Minibinder variants against an Actinomycetes carbonic anhydrase

The target is a carbonic anhydrase from Actinomycetes, with this sequence: MPPSVRPDSPPPSEGRPSTPAQAWAALAEGNERFAVERSSGAGSASRRAELVTEQRPFALVVGCSDSRVPAEFVFDADLGDLFVVRTAGHVVDAAVLGSVEYGVQVLGVPLVVVLGHERCGAVAAALDALDGGSVPGGYVRDIVERVAPSILWARQGRARDDDPTAEAAIVGASHVRATANLLRERSAVLGAAVAEGRAAVVGAAYELATGRVSLLEGADSVSAS

The starting binder has this sequence: DRNLTIEEIIRLLRMFLRDYPDPDFEDVVNDFVRLARQGDKGAEELLRAAFRFYKRAYDQRRQ

Backbone model:
């Protein structure tokens, strides 16, 4: 991004990703550093001071609350870089939709990432409940209910796989794609931003053993041009 | 559920959606209903599985 041409103004935040492709590249570079144990130092006092009056995140992450998958660690992001929404199983309700719209409309983030991960407890609980096991009570029931459609989609038109680990992975990927589609379909704000090219939505999966994130969905929207 | 026709299951699933709206579940019901009415036995089996799950969830909410 070119710096400001006004001689008396401080330059804009040079290097801040401003397009979907730039934002994804920054996230992928950060994940590479994380995966090879070369993470940057984050959270300096000077960074905190810079952010007192404003925030300018370059990506929004809708992810799972799983304690092993904090977005800032996984993407080696600093204070102020990411706008983060986390629920068990990255399930979406009105507050999640509102947070995504705030990131896109108010903060101008160019990229929304749905971040799933292997061995997701919400996916496992939903599979168990759908297959005749216990249905959790209380609001955990709502989590399971919001994952169940992703299982139905994953199973439509497929022979039932007897390997539970393989099925859970297929369902996990289905759930990431279903979540990304739900965001695009249920939010007129996000839908307009995507149609106009101001933002993109991608789905990605985190592998616990390697620390690596890979795209499941939306790669064309973040391809470098 | 084996004692219910697919049309009875569809009606009950739509009652669940009326009482506890869920747009994602509604999309699933609509698509699977279309497939089941075209004779897709796999879709019918999935609707029956969904019904068993959502009925238990529904009944829990009303206790």
């Amino acid at each position: 991004m070119p710096p400001s041409v006004r001689p008396d103004s401080p330059p804009p935040s040079e290097g801040r990703p401003s397009t979907p492709a730039q934002a994804w590249a920054a996230l992928a570079e950060g994940n590479e550093r994380f995966a090879v144990e070369r993470s940057s130092g984050a959270g300096s006092a000077s960074r905190r001071a810079e952010l007192v009056t404003e925030q300018r995140p370059f990506a929004l992450v809708v992810g799972c609350s799983d304690s092993r998958v904090p977005a800032e660690f996984v993407f080696d992001a600093d204070l102020g870089d990411l706008f983060v929404v986390r629920t068990a199983g990255h399930v979406v309700d009105a507050a999640v939709l509102g947070s995504v719209e705030y990131g896109v409309q108010v903060l101008g983030v160019p990229l929304v990432v749905v971040l799933g991960h292997e061995r997701c407890g919400a996916v496992a609980a939903a599979l168990d409940a759908l297959d005749g096991g216990s249905v959790p009570g209380g609001y955990v029931r709502d989590i399971v209910e919001r994952v169940a459609p992703s299982i139905l989609w994953a199973r439509q038109g497929r022979a039932r796989d007897d390997d539970p680990t393989a099925e859970a992975a297929i369902v996990g990927a289905s759930h990431v794609r279903a979540t990304a589609n739900l965001l695009r379909e249920r939010s007129a704000v996000l839908g307009a931003a995507v149609a106009e090219g101001r933002a993109a939505v991608v789905g990605a999966a985190y592998e616990l053993a390697t620390g690596r994130v890979s795209l499941l969905e939306g790669a064309d929207s973040v391809s470098a041009s | 559920d084996r004692n219910l026709t697919i049309e009875e299951i569809i009606r009950l699933l739509r009652m669940f959606l009326r009482d506890y709206p869920d747009p994602d579940f509604e999309d699933v019901v609509n698509d699977f209903v279309r497939l089941a009415r075209q004779g897709d036995k796999g879709a019918e089996e999935l609707l029956r599985a969904a019904f068993r799950f959502y009925k238990r969830a529904y009944d829990q909410r009303r206790q």

Every structure and binding outcome described here is a computational prediction, not a measurement.

D24E, in binder helix 2, is predicted to stabilize the complex. D24 rests against target L182, and glutamate keeps that contact while also reaching target P149. The extra methylene probably adds packing without changing the charge. This variant becomes the parent sequence, the baseline for comparison.

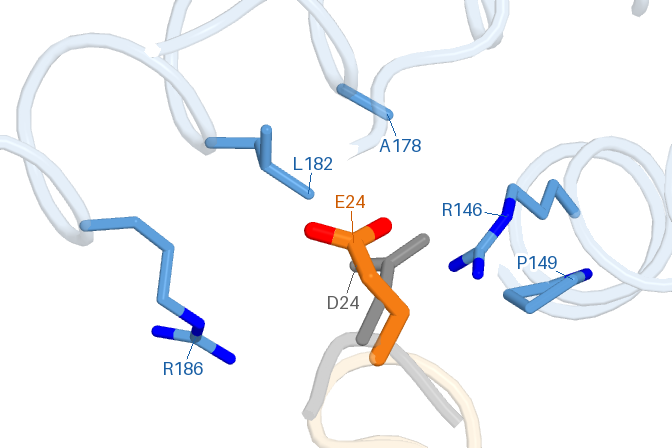
D24E beside target P149, L182 and R186, with the old side chain in gray, the new one in orange and target residues in blue. Throughout, dashed lines are the polar contacts of just the one model drawn; only those that persist from model to model count as bonds in the text.

D31H, also in helix 2, gives a large predicted loss. Histidine keeps the aspartate's contact with target W153 and adds packing and a hydrogen bond with target Q156. Elsewhere, binder F32 loses target W153 and binder L46 loses target Q156, so the new contacts may come at the expense of neighboring ones in this background. The parent sequence keeps D31.

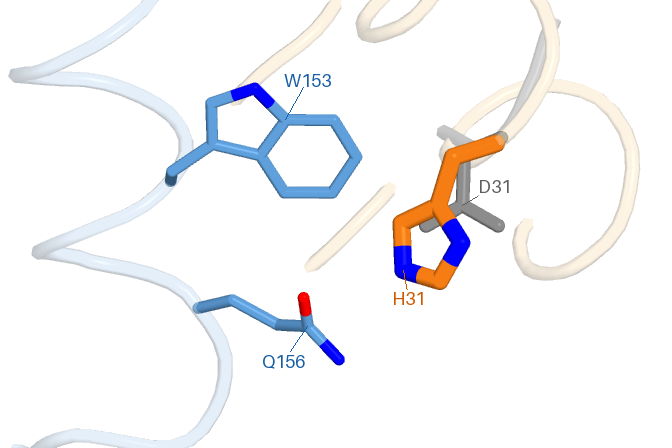
D31H with target W153 and Q156.

Lengthening another helix 2 acid with D27E is predicted to destabilize the complex strongly. Binder D27 lies near the like charge of target E185. A longer side chain might worsen that repulsion, but the variant cannot be placed reliably on the target, so this is conjecture. D27 stays.

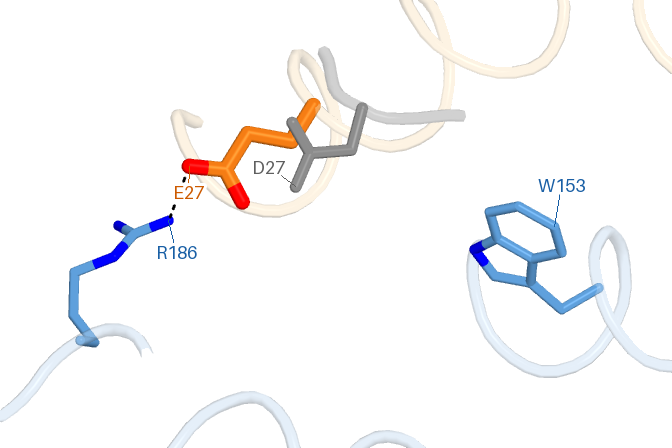
D27E with target W153 and R186.

A57Q, Q60T and R61Y, made together at the end of helix 3, produce a large predicted loss. In the parent sequence, A57 sits against target R141 and E145, Q60 hydrogen-bonds to target R141 and the V135 backbone, and R61 forms salt bridges with target D142 and E145. Threonine has less reach than glutamine, and tyrosine lacks arginine's charge. The variant has no dependable bound model and is dropped, with no single substitution identifiable as the cause.

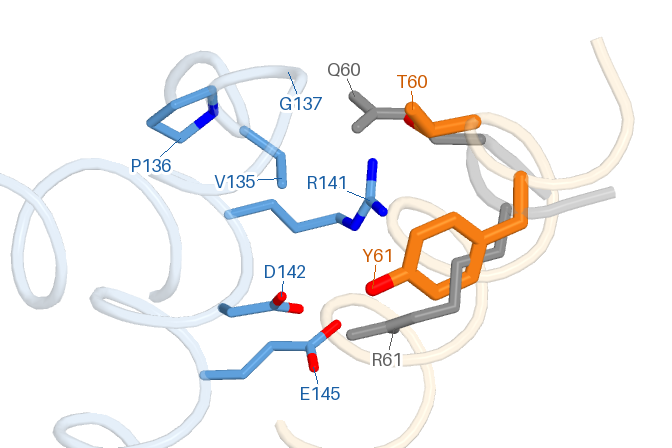
R61Y and Q60T overlaid on the parent pose, near target V135, R141, D142 and E145.

With R56K in helix 3, the prediction is a much less stable complex. Binder R56 lies against target V135 in the parent sequence. Lysine preserves the charge but gives up the broad guanidinium group. The variant's binding mode is uncertain, and the contacts do not explain so large an effect. The substitution is not adopted here.

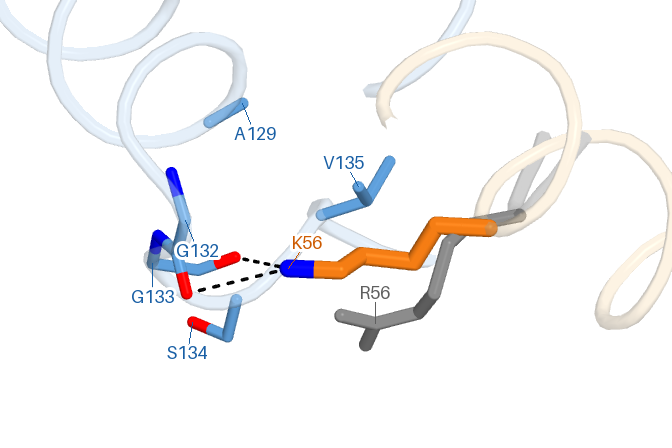
R56K with target A129, G132, G133 and V135.

Combining E24Y, F53R and A57E is predicted to destabilize the complex severely, leaving no well-defined bound arrangement. Binder F53 normally occupies a largely nonpolar pocket formed by target A129, L130, V135, V144, E145 and A148, where a charge would probably be costly to bury. The variant also puts an acid at binder position 57, next to target E145, and replaces the E24 that touches target P149 and L182. Any of these could contribute, and none is kept.

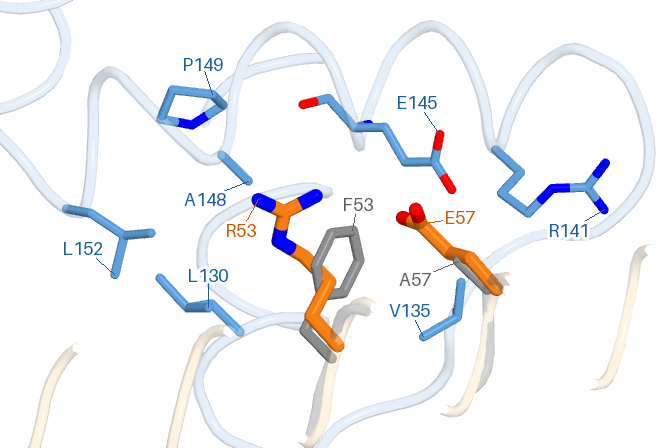
F53R and A57E overlaid on the parent pose, near target L130, V135, R141, E145 and A148.

L46F, in helix 3, brings a large predicted loss. The leucine fits against target L152, R155 and Q156. A rigid aromatic ring may be too bulky for that space, although the variant's placement is too uncertain to show a clash. The parent sequence retains L46.

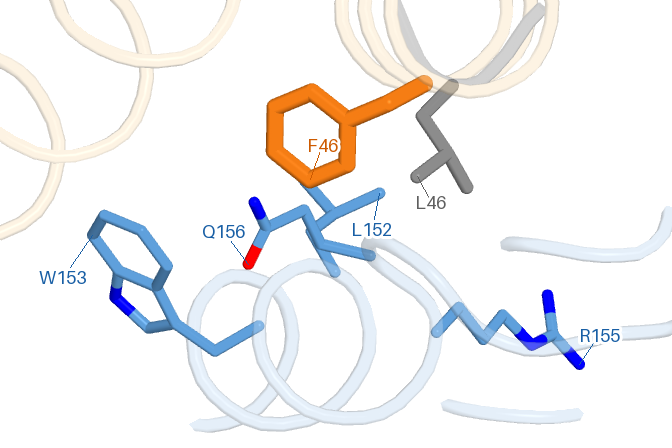
L46F overlaid on the parent pose, near target L152, W153, R155 and Q156.

Y54K, further along helix 3, is predicted to stabilize the complex strongly. Tyrosine leans on target E145 and hydrogen-bonds to its backbone, whereas lysine forms a salt bridge with its side chain. Binder F25 also comes into contact with target A148, P149 and L152, while binder A50 draws away from L152. The gain plausibly reflects both the charge pairing and a closer seating of F25 once the tyrosine ring is gone. Y54K enters the parent sequence.

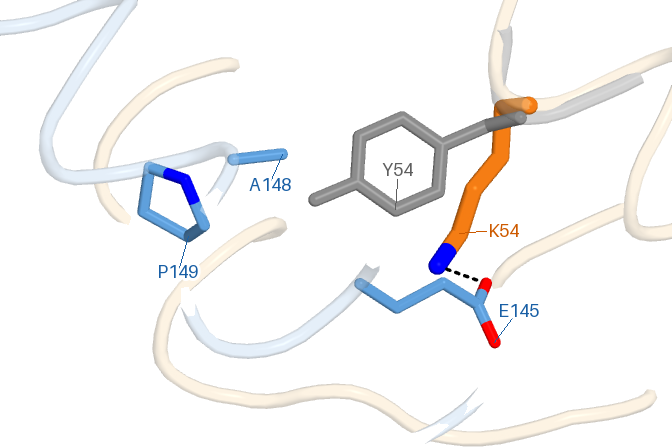
Y54K with target E145, A148 and P149.

The charge reversal R61D causes a large predicted loss. Binder R61 lies against the like-charged target R141 but pairs with target D142 and E145. Aspartate would forfeit those salt bridges and face the acids with a negative charge, which probably outweighs any attraction to R141. No trustworthy bound structure emerges, and R61 stays.

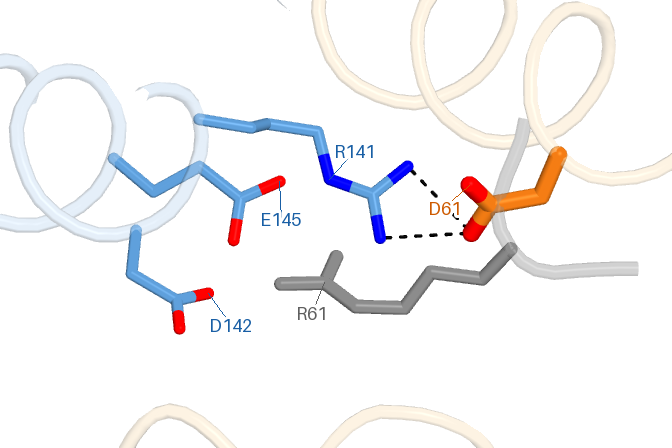
R61D with target R141, D142 and E145.

A variant carrying D31T, F53W and R61K is predicted to destabilize the complex greatly. It alters the binder's contact with target W153, the ring in the pocket by target L130 and V135, and the partner of target D142 and E145. Tryptophan may overfill the pocket, and lysine may span the acids less well than arginine. With no reliable geometry and the effects unseparated, both ideas are tentative. The parent sequence is unchanged.

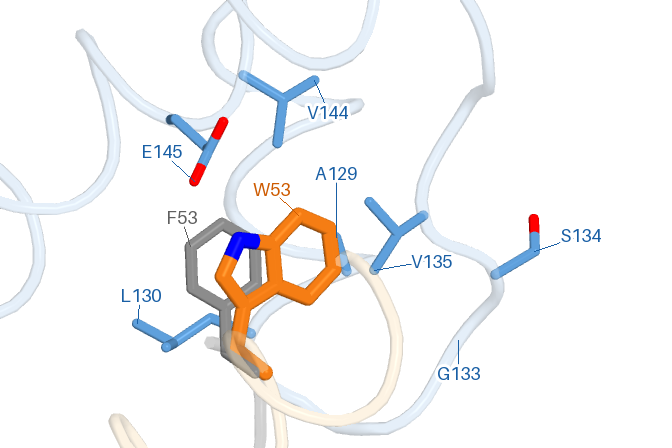
F53W overlaid on the parent pose, near target A129, L130, V135, V144 and E145.

For A57K, the predicted loss is large. The small alanine tucks against target R141 and E145. Lysine could in principle pair with E145, but it may crowd the site or be repelled by R141. The model does not settle on a binding mode, and the substitution is discarded.

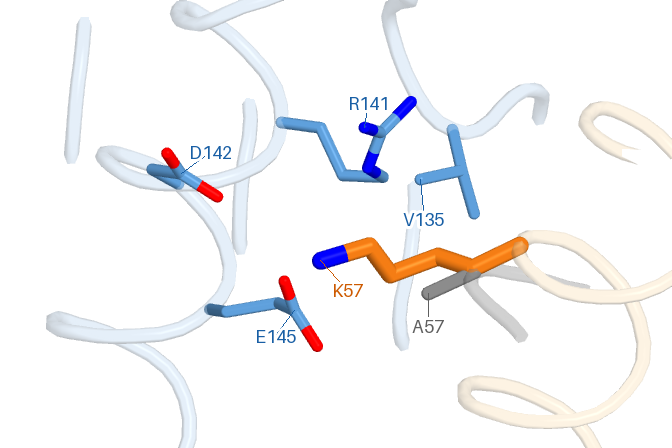
A57K overlaid on the parent pose, near target V135, R141, D142 and E145.

L35V, in helix 2, leaves predicted stability about the same. Leucine rests on target Q156, which the shorter valine only grazes, while binder D31 gains a hydrogen bond to that glutamine. The changes may offset each other, or the leucine contact may matter little. The parent sequence keeps L35.

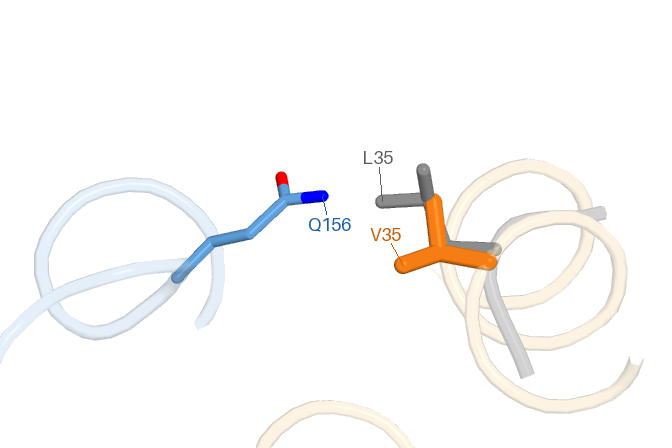
L35V with target Q156.

A49Q, in helix 3, yields a predicted gain. Alanine makes only marginal contact with target L130, whereas glutamine extends far enough to hydrogen-bond with target R155. An amide oxygen is a good acceptor for arginine, and the new bond probably accounts for the improvement. Q49 is carried forward.

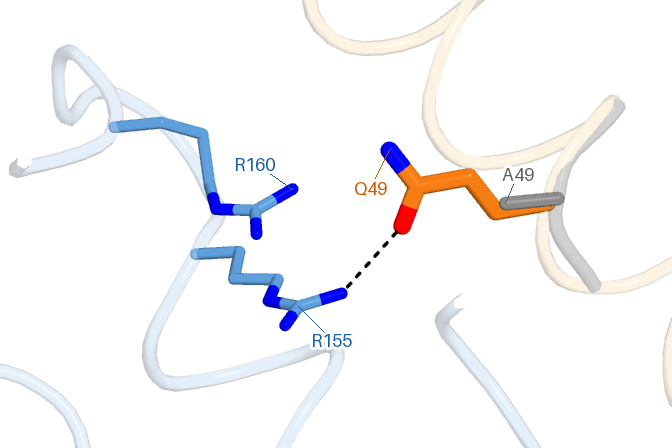
A49Q with target R155 and R160.

At the adjacent binder position, A50V is predicted to destabilize the complex. Valine presses on target L152, which alanine hardly reaches, and target E145 gains a contact with binder F25 while losing one with binder A57. The added bulk may shift the helices, and valine's β-branched side chain also favors a helix less than alanine does. A50 is retained.

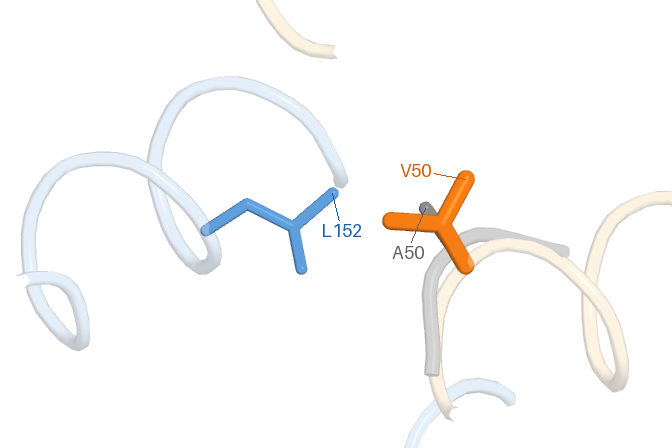
A50V with target L152.

Together, D31H, R56K and A57V are predicted to stabilize the complex. Binder H31 keeps the contact with target W153 and adds Q156. Binder K56 preserves the arginine's hydrogen bonds to the target backbone at A129 and G133 and its packing against V135, but gives up G132. Binder V57 stays against target E145 and exchanges R141 for the nonpolar V135. Elsewhere, binder E24 picks up target P149, and binder F32 loses target W153.

D31H and R56K each gave a large predicted loss alone, which makes the valine an appealing explanation. However, A57V is not tested by itself, and the parent sequence has since acquired K54 and Q49, so the background could matter as much. All three substitutions are carried forward.

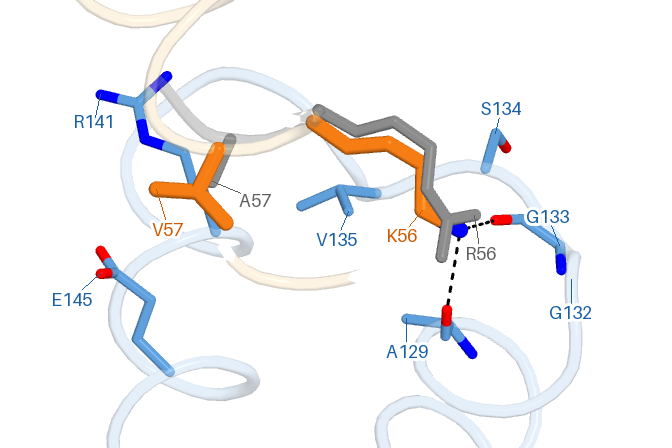
R56K and A57V with target A129, G133, V135, R141 and E145.

E24M, V28Q and V57L in combination give a predicted loss. Methionine still touches target P149 and L182 but cannot form the salt bridge that E24 now makes with target R186. Glutamine keeps the contacts of V28 with target P149, L152 and W153 and hydrogen-bonds to the P149 backbone, while leucine adds contact with target R141. Binder F25 loses target A148 and L152, binder F32 regains target W153, and binder H31 trades packing for a hydrogen bond at target Q156. The missing salt bridge, a polar amide on a nonpolar patch and reduced F25 packing may outweigh the additions. The variant is set aside.

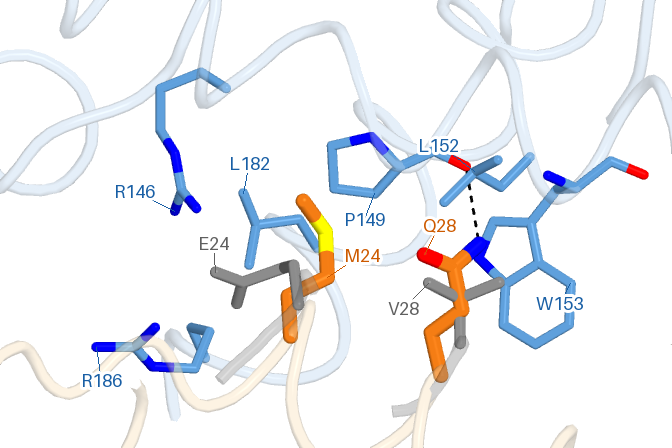
V28Q and E24M with target P149, L152, W153, L182 and R186.

The set F32W, F53Y and V57I is predicted to destabilize the complex sharply. Binder W32 keeps target L152 but loses Q156. Binder Y53 holds target A129, L130 and A148 but loses V135, V144 and E145, perhaps because the pocket accommodates its hydroxyl poorly. Although binder I57 adds target R141 and binder H31 hydrogen-bonds to target Q156, binder F25 leaves target A148 and P149, and binder L46 leaves Q156. This suggests a poorer fit across both helices, and none of the substitutions is kept.

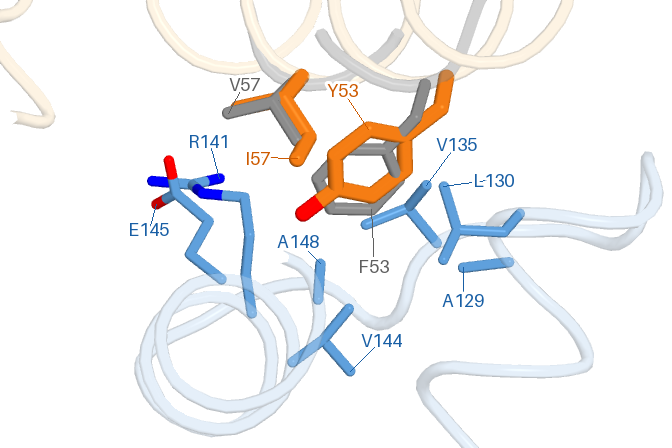
F53Y and V57I with target A129, L130, V135, R141, V144, E145 and A148.

The reversion K56R makes essentially no predicted difference. Both side chains hydrogen-bond to the target backbone at A129 and G133 and lie against V135. Arginine adds contact with target G132, while binder E24 loses target P149 and binder V57 loses target V135. Either basic residue appears to serve in this background, and the parent sequence keeps K56.

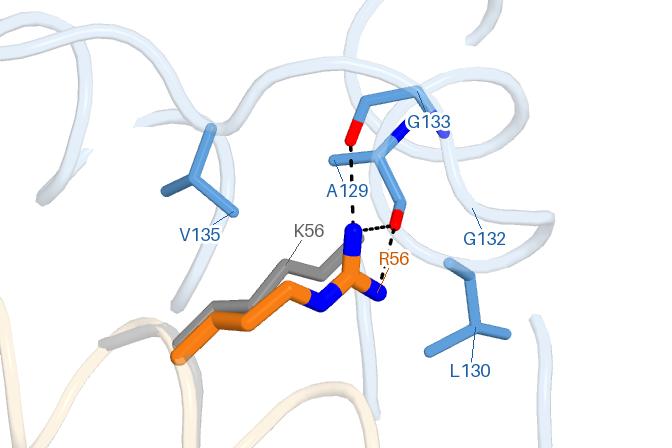
K56R with target A129, G132, G133 and V135.

The best design overall carries D24E, D31H, A49Q, Y54K, R56K and A57V. It has a confidently modelled interface and shows a large predicted gain over the starting binder. Its sequence is: DRNLTIEEIIRLLRMFLRDYPDPEFEDVVNHFVRLARQGDKGAEELLRQAFRFKKKVYDQRRQ

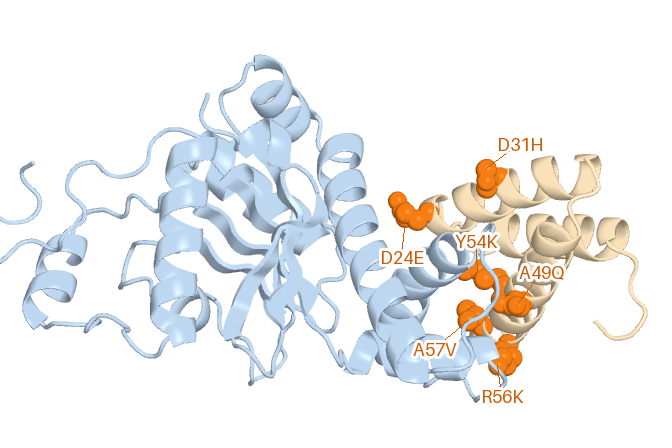
The whole final complex, with the target in pale blue, the binder in pale orange and the side chains that differ from the start as orange spheres.

Against this target, the predictions favor a closely fitted nonpolar center. Binder F53 fills the pocket lined by target A129, L130, V135, V144 and A148. Binder F25, V28, F32 and L46 cover the target helix face around P149, L152 and W153 and extend to R155 and Q156, with a small alanine preferred to valine at binder position 50. Valine at binder position 57 and histidine at 31 suit the final design, though both are supported only as part of a combination.

Around that center, the predictions favor complementary charges and hydrogen bonds. Binder K54 and R61 supply positive charge to the acidic patch of target D142 and E145, and binder E24 reaches target L182 and R186. Glutamines at binder positions 49 and 60 bond to target R155 and R141 respectively, and either lysine or arginine at 56 meets the target backbone in the final background.

The predictions disfavor an acid at binder position 61, a longer acid at 27, lysine at 57 and phenylalanine at 46. Every variant that replaces F53 also gives a large predicted loss, though always alongside other substitutions. Extra bulk or an extra hydrogen bond is best judged across the whole interface, since several variants that add a local contact lose packing elsewhere and are predicted to be less stable.